# Side-chain swaps in a minibinder against the RimO N-terminal domain

The starting design was a 68-residue helical minibinder, modelled against the N-terminal MTTase domain of RimO, the ribosomal protein uS12 methylthiotransferase, from Anaeromyxobacter sp.

Target sequence: TRVYLHTLGCPKNRVDSEVMLGTLTGAGYRLERDPAQADVIVVNTCGFIESAKEESVDAIVELAGMKQEGRCKKLVVTGCLVQRHAEELSAELPEVDHFLGTGAYAEIARVVSDAQA

Starting binder sequence: PPKLSDEEIERLFREELERRGLSHLINNPRVRRKFRIFLRLFRDQPADVIRRRLRRFVRRIRRAVRRQ

Predicted structure:
């Protein structure tokens, strides 16, 4: 199973993304650099830097298109934009299978798997 | 300073698209969805903040469309 991880640009998010990548590779997922070829897409959003909220909204909507235009079977959105705005985001983004707040990064491998409920 | 209504924010969004030659995108489904999310996140902010965010938002929409 191929995973594309999109990290929005703050230093904390890069560290958190490296942790999530380590967890995913330890669970047997392979990293994919082309979102159109990924079975799973994870978007690690940023809400800390003023411009990052707009960047995160743009990225989520574009990557949600991979459910129709690519191979994506599961879309996970995480990070501090989610922590603050999960209800607002979910109202407009039915393609997103899971929204994870910032405290749930360790859960990423379980959430990405088909076994969760 | 008074808060902008959703209609006023949409008018500013249309003006910003027009200023950048992107008026044809006002009814693009992805653009409409991005704008609806923008409203949900930012409608309660001061007007000057909303204007600044809209300029940045439209600039990113332009980049995303050109990559397609």

The binder laid its third and fourth helices on an acidic, mostly helical surface. Helix 3 ran across target V57, D58, V61 and E62 and reached the stretch from H85 to E95, while helix 4 met target E50, S51, E54 and E55. Each step was compared with the baseline, the best design up to that point. All structures and binding outcomes here are predictions, with no measured affinities behind them.

## 1. L41F

Binder L41, in helix 3, rested against target H85. With L41F, the model judged the design less likely to bind. The ring reached target K53, V57, L81 and L89 as well, but binder R52 lost its salt bridge to target E50. The extra bulk may have shifted the helices.

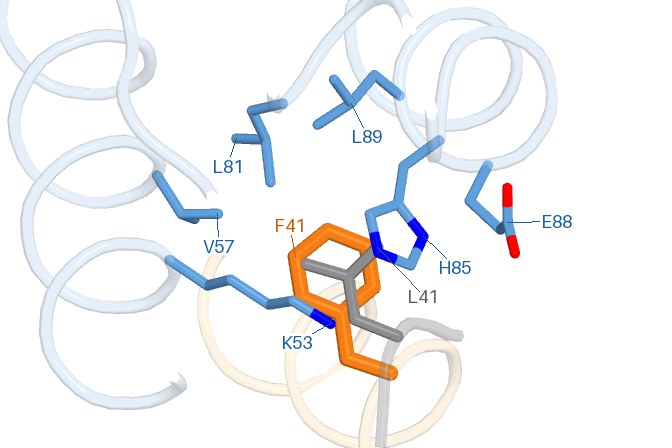
L41F near target K53, V57, L81, H85 and L89, with the old side chain gray, the new one orange and target residues blue. In every panel, a dashed line is a polar contact in that particular model; the text follows the consensus of the predictions, so the two can differ.

## 2. L41H

The same leucine beside target H85 became histidine. Predicted binding became far less likely, and the model could not place the binder reliably. A polar ring probably suits this partly nonpolar patch poorly.

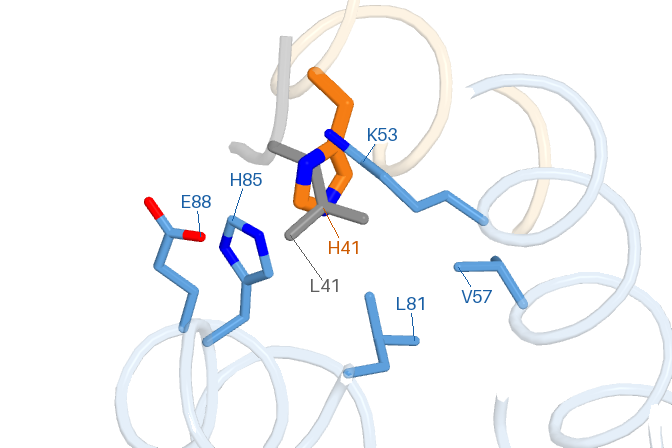
L41H with target K53, V57, L81, H85 and E88.

## 3. F42A+R56I+Q68Y

Binder F42 lay against target K53, R56 touched target S51 and paired with E54, and terminal Q68 hydrogen-bonded to target E62. The variant was less likely to bind, by the model. Y68 kept the hydrogen bond, but A42 had no lasting contact and I56 touched target S51 and E54 without a charge pair. Either loss could have contributed.

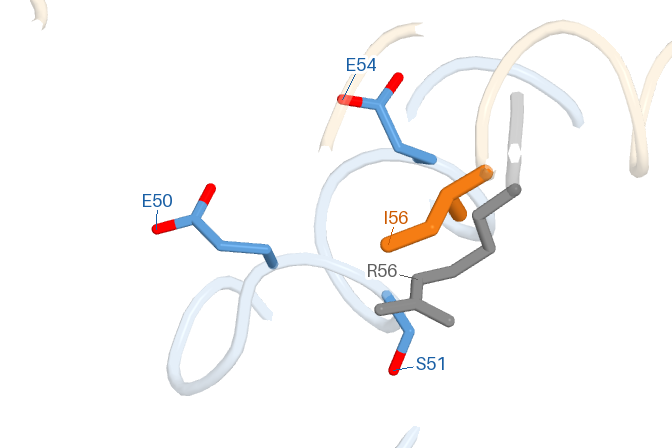
R56I with target E50, S51 and E54.

## 4. R52K

In helix 4, binder R52 formed a salt bridge with target E50. Lysine left the predicted likelihood of binding about the same, and the swap was not kept. K52 did not hold the target, but binder R53 took over the pairing with E50, perhaps compensating.

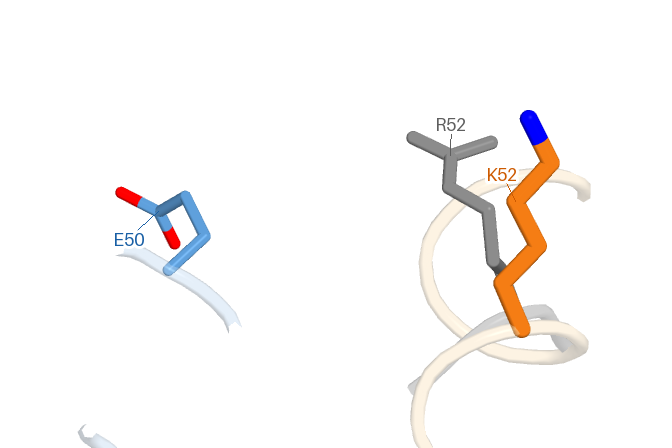
R52K with target E50.

## 5. R30N+K34N+R40M+R60M

These binder residues all formed salt bridges with the target: R30 with E62 and E69, K34 with D58 and E62, R40 with E92, and R60 with E55. The model rated the variant far less likely to bind and gave it no dependable placement. Removing so much positive charge probably weakened attraction to the acidic surface.

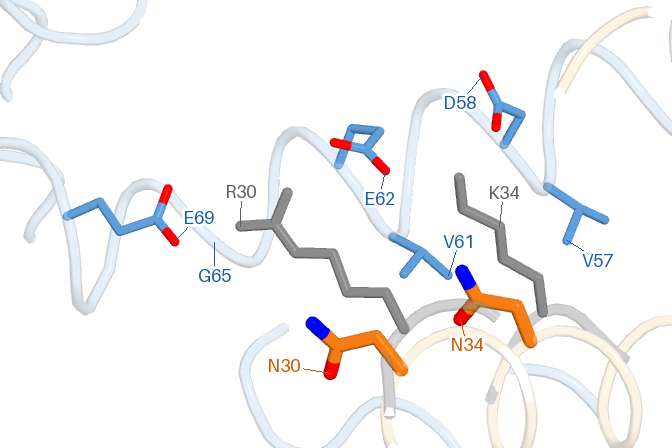
K34N and R30N, laid onto the earlier design's pose, with target D58, V61, E62 and E69.

## 6. A64R

Binder A64, late in helix 4, only grazed target D58 and E62. Arginine made the design more likely to bind, by the model, and this became the baseline. R64 lay against both acids and formed a salt bridge with D58, while binder R33 gained a hydrogen bond to the backbone of target E92. The long, positive side chain apparently bridged a gap that alanine could not.

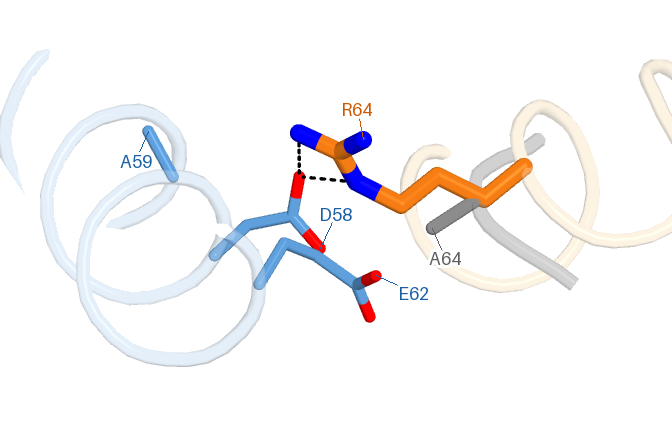
A64R with target D58, A59 and E62.

## 7. R33Y+R53E+R60Q

Binder R33 touched target V61 and E92 and paired with E95. Binder R53 and R60 paired with target E54 and E55, respectively, although R53 also sat near the like charge of target K53. Binding was predicted to be far less likely, and the pose became uncertain. Any relief near K53 was probably outweighed by lost salt bridges and a new acid facing target E54.

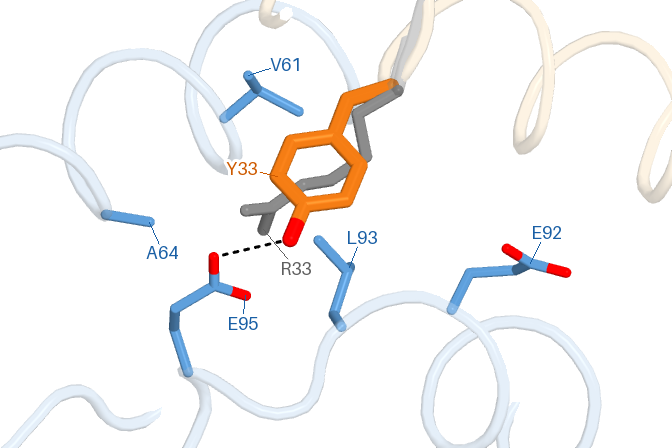
R33Y with target V61, E92, L93 and E95.

## 8. S23A+N28D+R30K+F57L

Binder S23, in helix 2, and N28, in a loop, had no persistent target contacts. R30 lay on target V61 and paired with E62 and E69, and binder F57 touched target E54 and V57. The model found this combination more likely to bind, so all four swaps entered the baseline.

K30 preserved the arginine's contacts, while A23, D28 and L57 stayed clear of the target. Binder F42 now touched target E54, and R60 paired with it. The smaller residue at binder position 57 may have let its neighbours settle there, but no swap was tested alone.

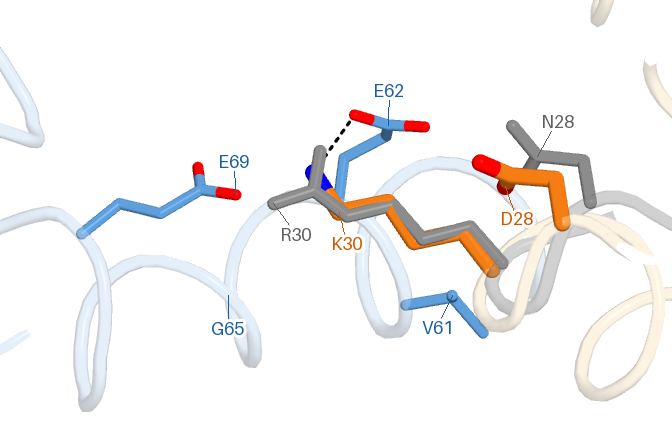
R30K and N28D with target V61, E62 and E69.

## 9. P1S+E7A+L12A

Binder P1 lay at the N terminus, and E7 and L12 in helix 1, none in sustained contact with the target. By the model, the variant was more likely to bind, and it replaced the baseline. The new residues also stayed off the target, and binder R33 lost its hydrogen bond to the target E92 backbone. The contacts did not explain the gain.

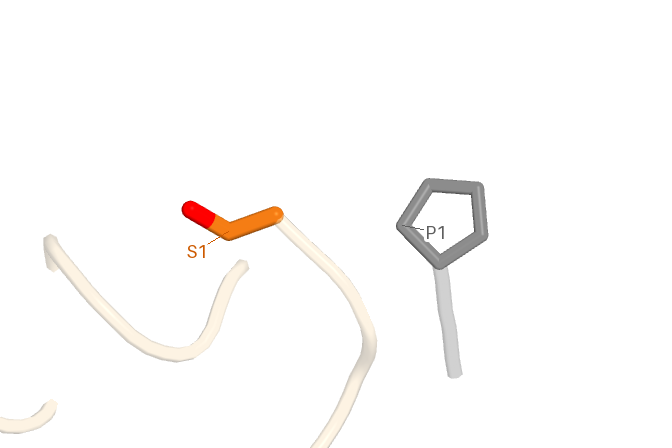
P1S, with the old binder laid onto the new pose and no target residue close enough to draw.

## 10. R33M+R40K+L41W+R56Q

Binder R33, R40 and R56 paired with target E95, E92 and E54, respectively, and L41 touched target H85 and E88. The modelled chance of binding fell sharply. K40 kept its salt bridge, but M33 and Q56 lost theirs. W41 reached target K53, V57 and L81 and hydrogen-bonded to E88. As with phenylalanine, broader contact brought no evident benefit, though the lost charges could also account for the decline.

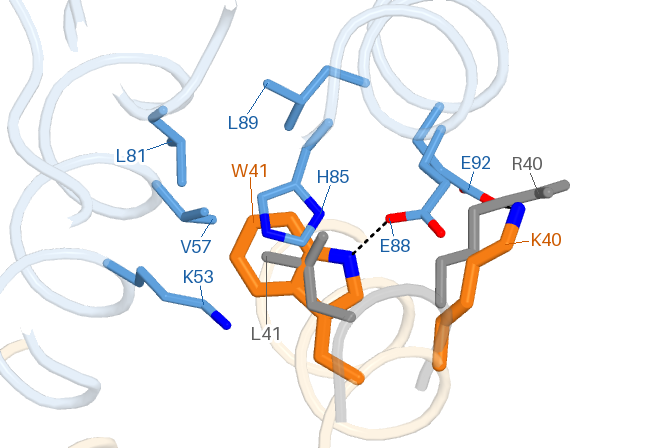
L41W and R40K with target K53, V57, L81, H85, E88 and E92.

## 11. V65A

Binder V65, near the end of helix 4, had no regular target partner. With alanine the design was about as likely to bind, by the model, and the baseline stood. A65 had no partner either, suggesting that the position mattered little to the interface.

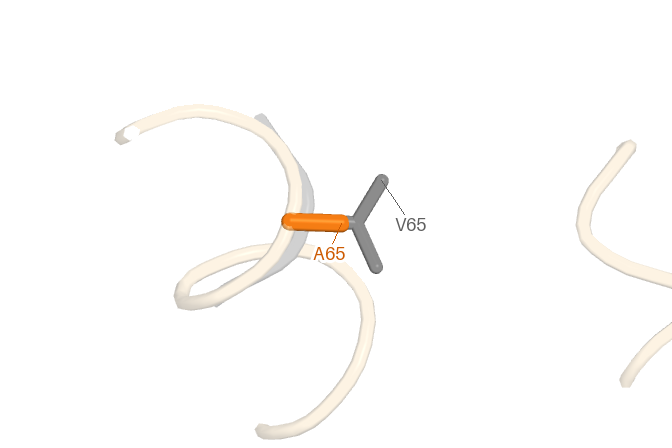
V65A, with no target residue near enough to draw.

## 12. K34R+R36K+I37T+F42M

In helix 3, binder K34 paired with target D58 and E62, and R36 with target E92. I37 nestled against target V57, E92 and L93, and F42 against target K53 and E54. The variant was far less likely to bind in the model, which settled on no trustworthy pose. Since the charges were preserved, suspicion fell on the altered nonpolar packing, particularly the smaller, polar T37, though no swap was isolated.

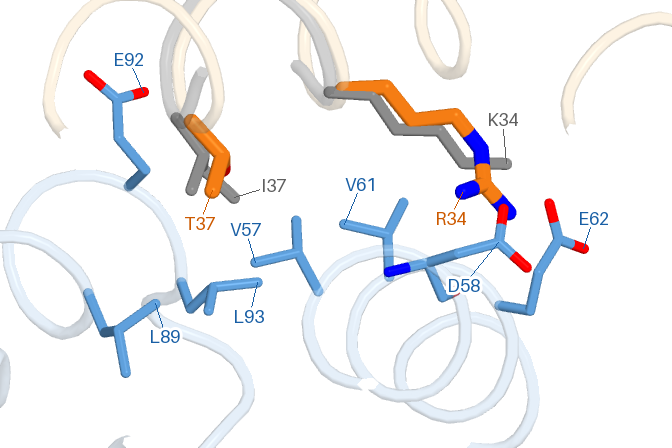
I37T and K34R, laid onto the earlier design's pose, with target V57, D58, E62, E92 and L93.

## 13. R20N

Binder R20, in helix 1, did not engage the target. Asparagine made no clear difference to the predicted likelihood of binding and was not retained. N20 also lay off the interface, where positive charge appeared less important.

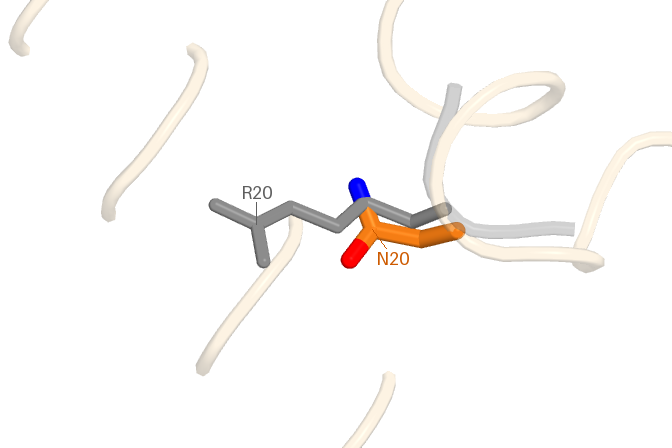
R20N, with no target residue within drawing range.

## 14. K34Y+R36F+R60K+R64L

Binder K34 paired with target D58 and E62, R36 with E92, R60 with E54, and R64 with D58. The model considered the variant far less likely to bind. Y34 touched only target V61, F36 lay on E92 without a charge pair, and L64 fell out of contact. K60 paired with target D58, but binder K30 lost its hold on target V61 and E62. Stripping partners from the target's acids was the likely cost.

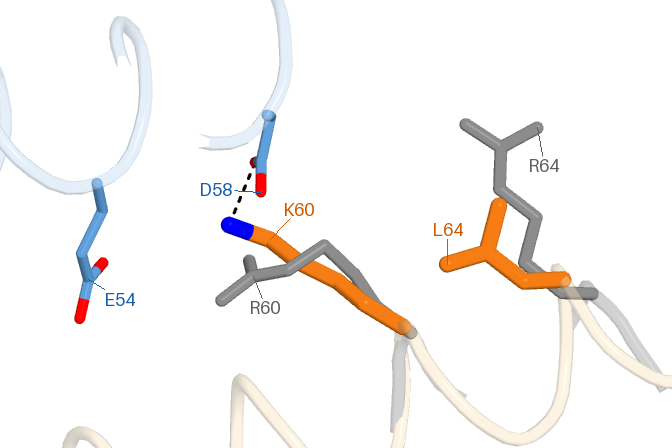
R60K and R64L with target E54 and D58, the old binder laid onto the new pose.

## 15. I37H+L41M+R60S

Binder I37 contacted target V57, E92 and L93, L41 contacted target H85 and E88, and R60 paired with target E54. Binding became far less likely, by the model, with no well-defined arrangement of the complex. A polar ring at the nonpolar contact and a serine unable to form a salt bridge were both plausible causes.

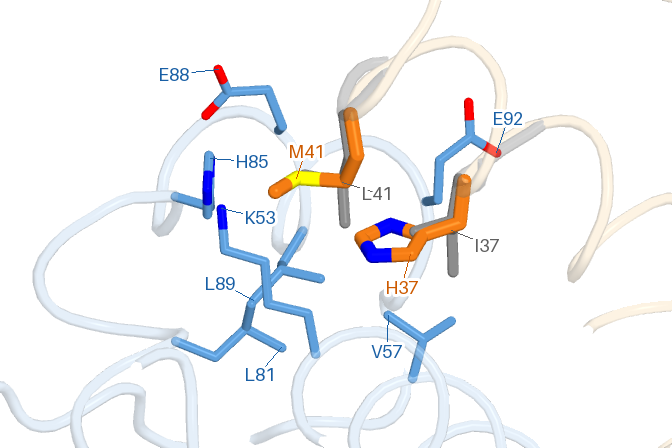
I37H and L41M, laid onto the earlier design's pose, with target V57, L81, H85, E88 and E92.

## 16. R66A

Binder R66, at the end of helix 4, made no consistent target contact. The predicted chance of binding was essentially unchanged with alanine, and the swap was left out. A66 remained unengaged, and binder R33 regained its hydrogen bond to the target E92 backbone without apparent benefit.

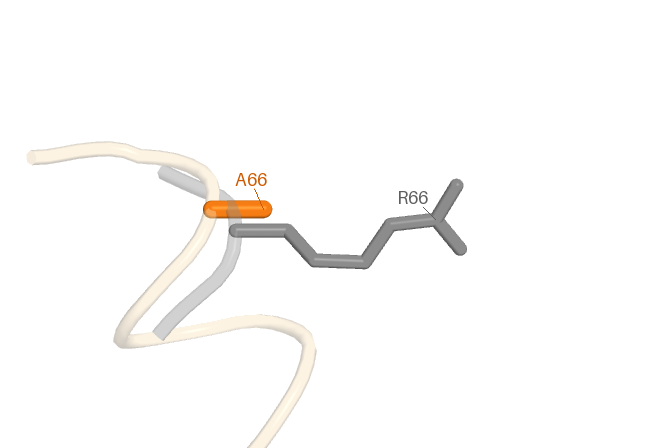
R66A, with no target residue close enough to show.

## 17. K34A+L41G+R53S+R56D

Binder K34 paired with target D58 and E62, L41 touched H85 and E88, R53 paired with E50 and E54, and R56 with E54. This design was far less likely to bind, according to the model, and could not be positioned with confidence. The swaps removed positive charges, set an acid near target E54 and put flexible glycine in a helix, all probably unfavorable.

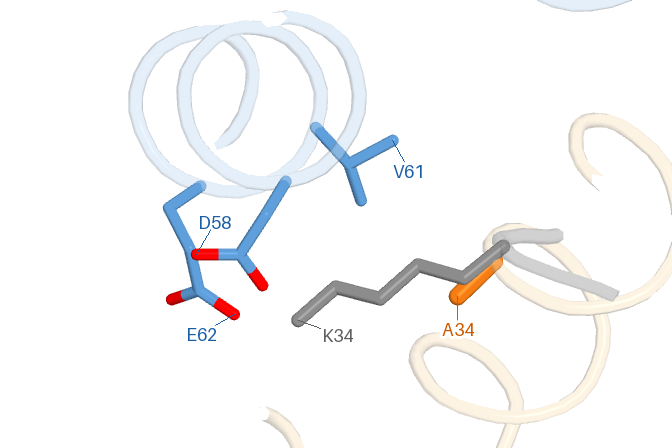
K34A, laid onto the earlier design's pose, with target D58, V61 and E62.

## 18. E15A+E18R+F42Y

Binder E15 and E18, in helix 1, lay off the interface, while F42 rested on target K53 and E54. The model's verdict was that binding was less likely. A15 and R18 did not engage the target. Y42 kept target K53 and hydrogen-bonded to E50, but lost E54. That exchange may have been unfavorable, or the helix 1 swaps may have affected the fold.

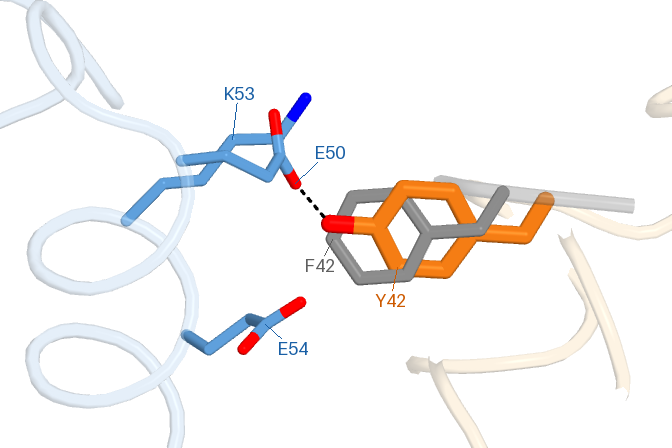
F42Y with target E50, K53 and E54.

## 19. R33D+K34Y+L41F+R60E

Binder R33 paired with target E95, K34 with D58 and E62, and R60 with E54, while L41 touched target H85 and E88. The predicted likelihood of binding dropped steeply, and no credible pose emerged. The new acids probably repelled their former partners, compounding a leucine swap that had already fared worse alone.

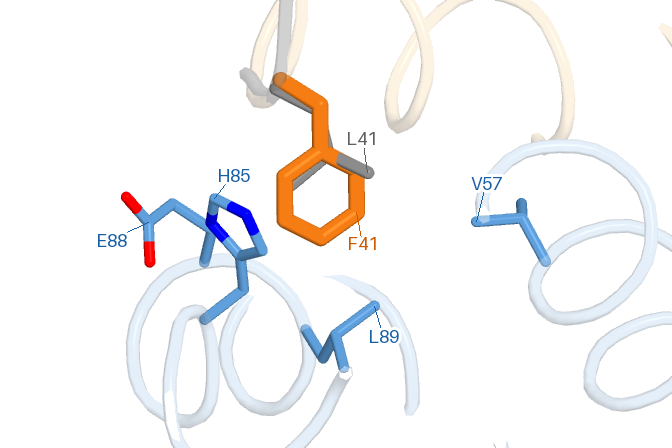
L41F, laid onto the earlier design's pose, with target V57, H85, E88 and L89.

## The final design

The best design came from step 9 and carried P1S+E7A+L12A+S23A+N28D+R30K+F57L+A64R. By the model, it was far more likely to bind than the start, and its interface was predicted with confidence.

Final binder sequence: SPKLSDAEIERAFREELERRGLAHLINDPKVRRKFRIFLRLFRDQPADVIRRRLRRLVRRIRRRVRRQ

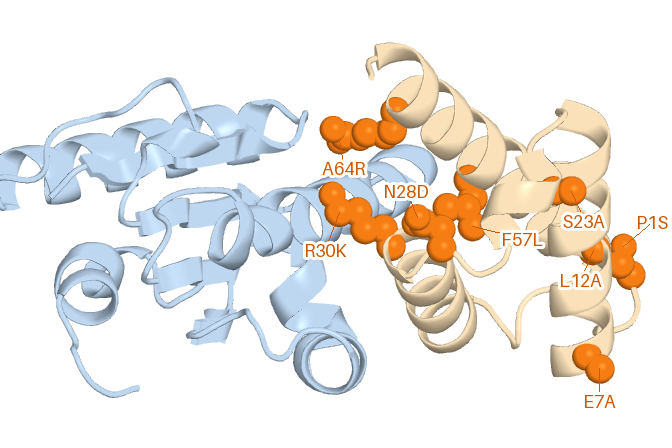
The whole final complex, with the target pale blue, the binder pale orange and side chains that differ from the start as orange spheres.

## What this target wants from a binder

The predictions favored long, positive side chains facing the target's acids. In helix 3, binder K30 and K34 served the target's D58 and E62 patch, R33 met E95, and R36 and R40 met E92. In helix 4, binder R53, R56 and R60 gathered around target E54, with R53 also reaching E50. Arginine at binder position 64, facing target D58, was the only swap shown to help on its own. Charge seemed dispensable at binder positions 20 and 66, away from the interface.

Among these charges, the model favored keeping nonpolar binder residues: I37 against target V57 and L93, L41 against target H85, and F42 against target K53 and E54. Evidence was firmest at position 41, where leucine outperformed both phenylalanine and histidine; positions 37 and 42 were changed only in combinations.

The predictions argued against neutralizing or reversing several interface charges together, putting polar residues at the nonpolar contacts, and adding bulk at binder position 41 merely to touch more of the target.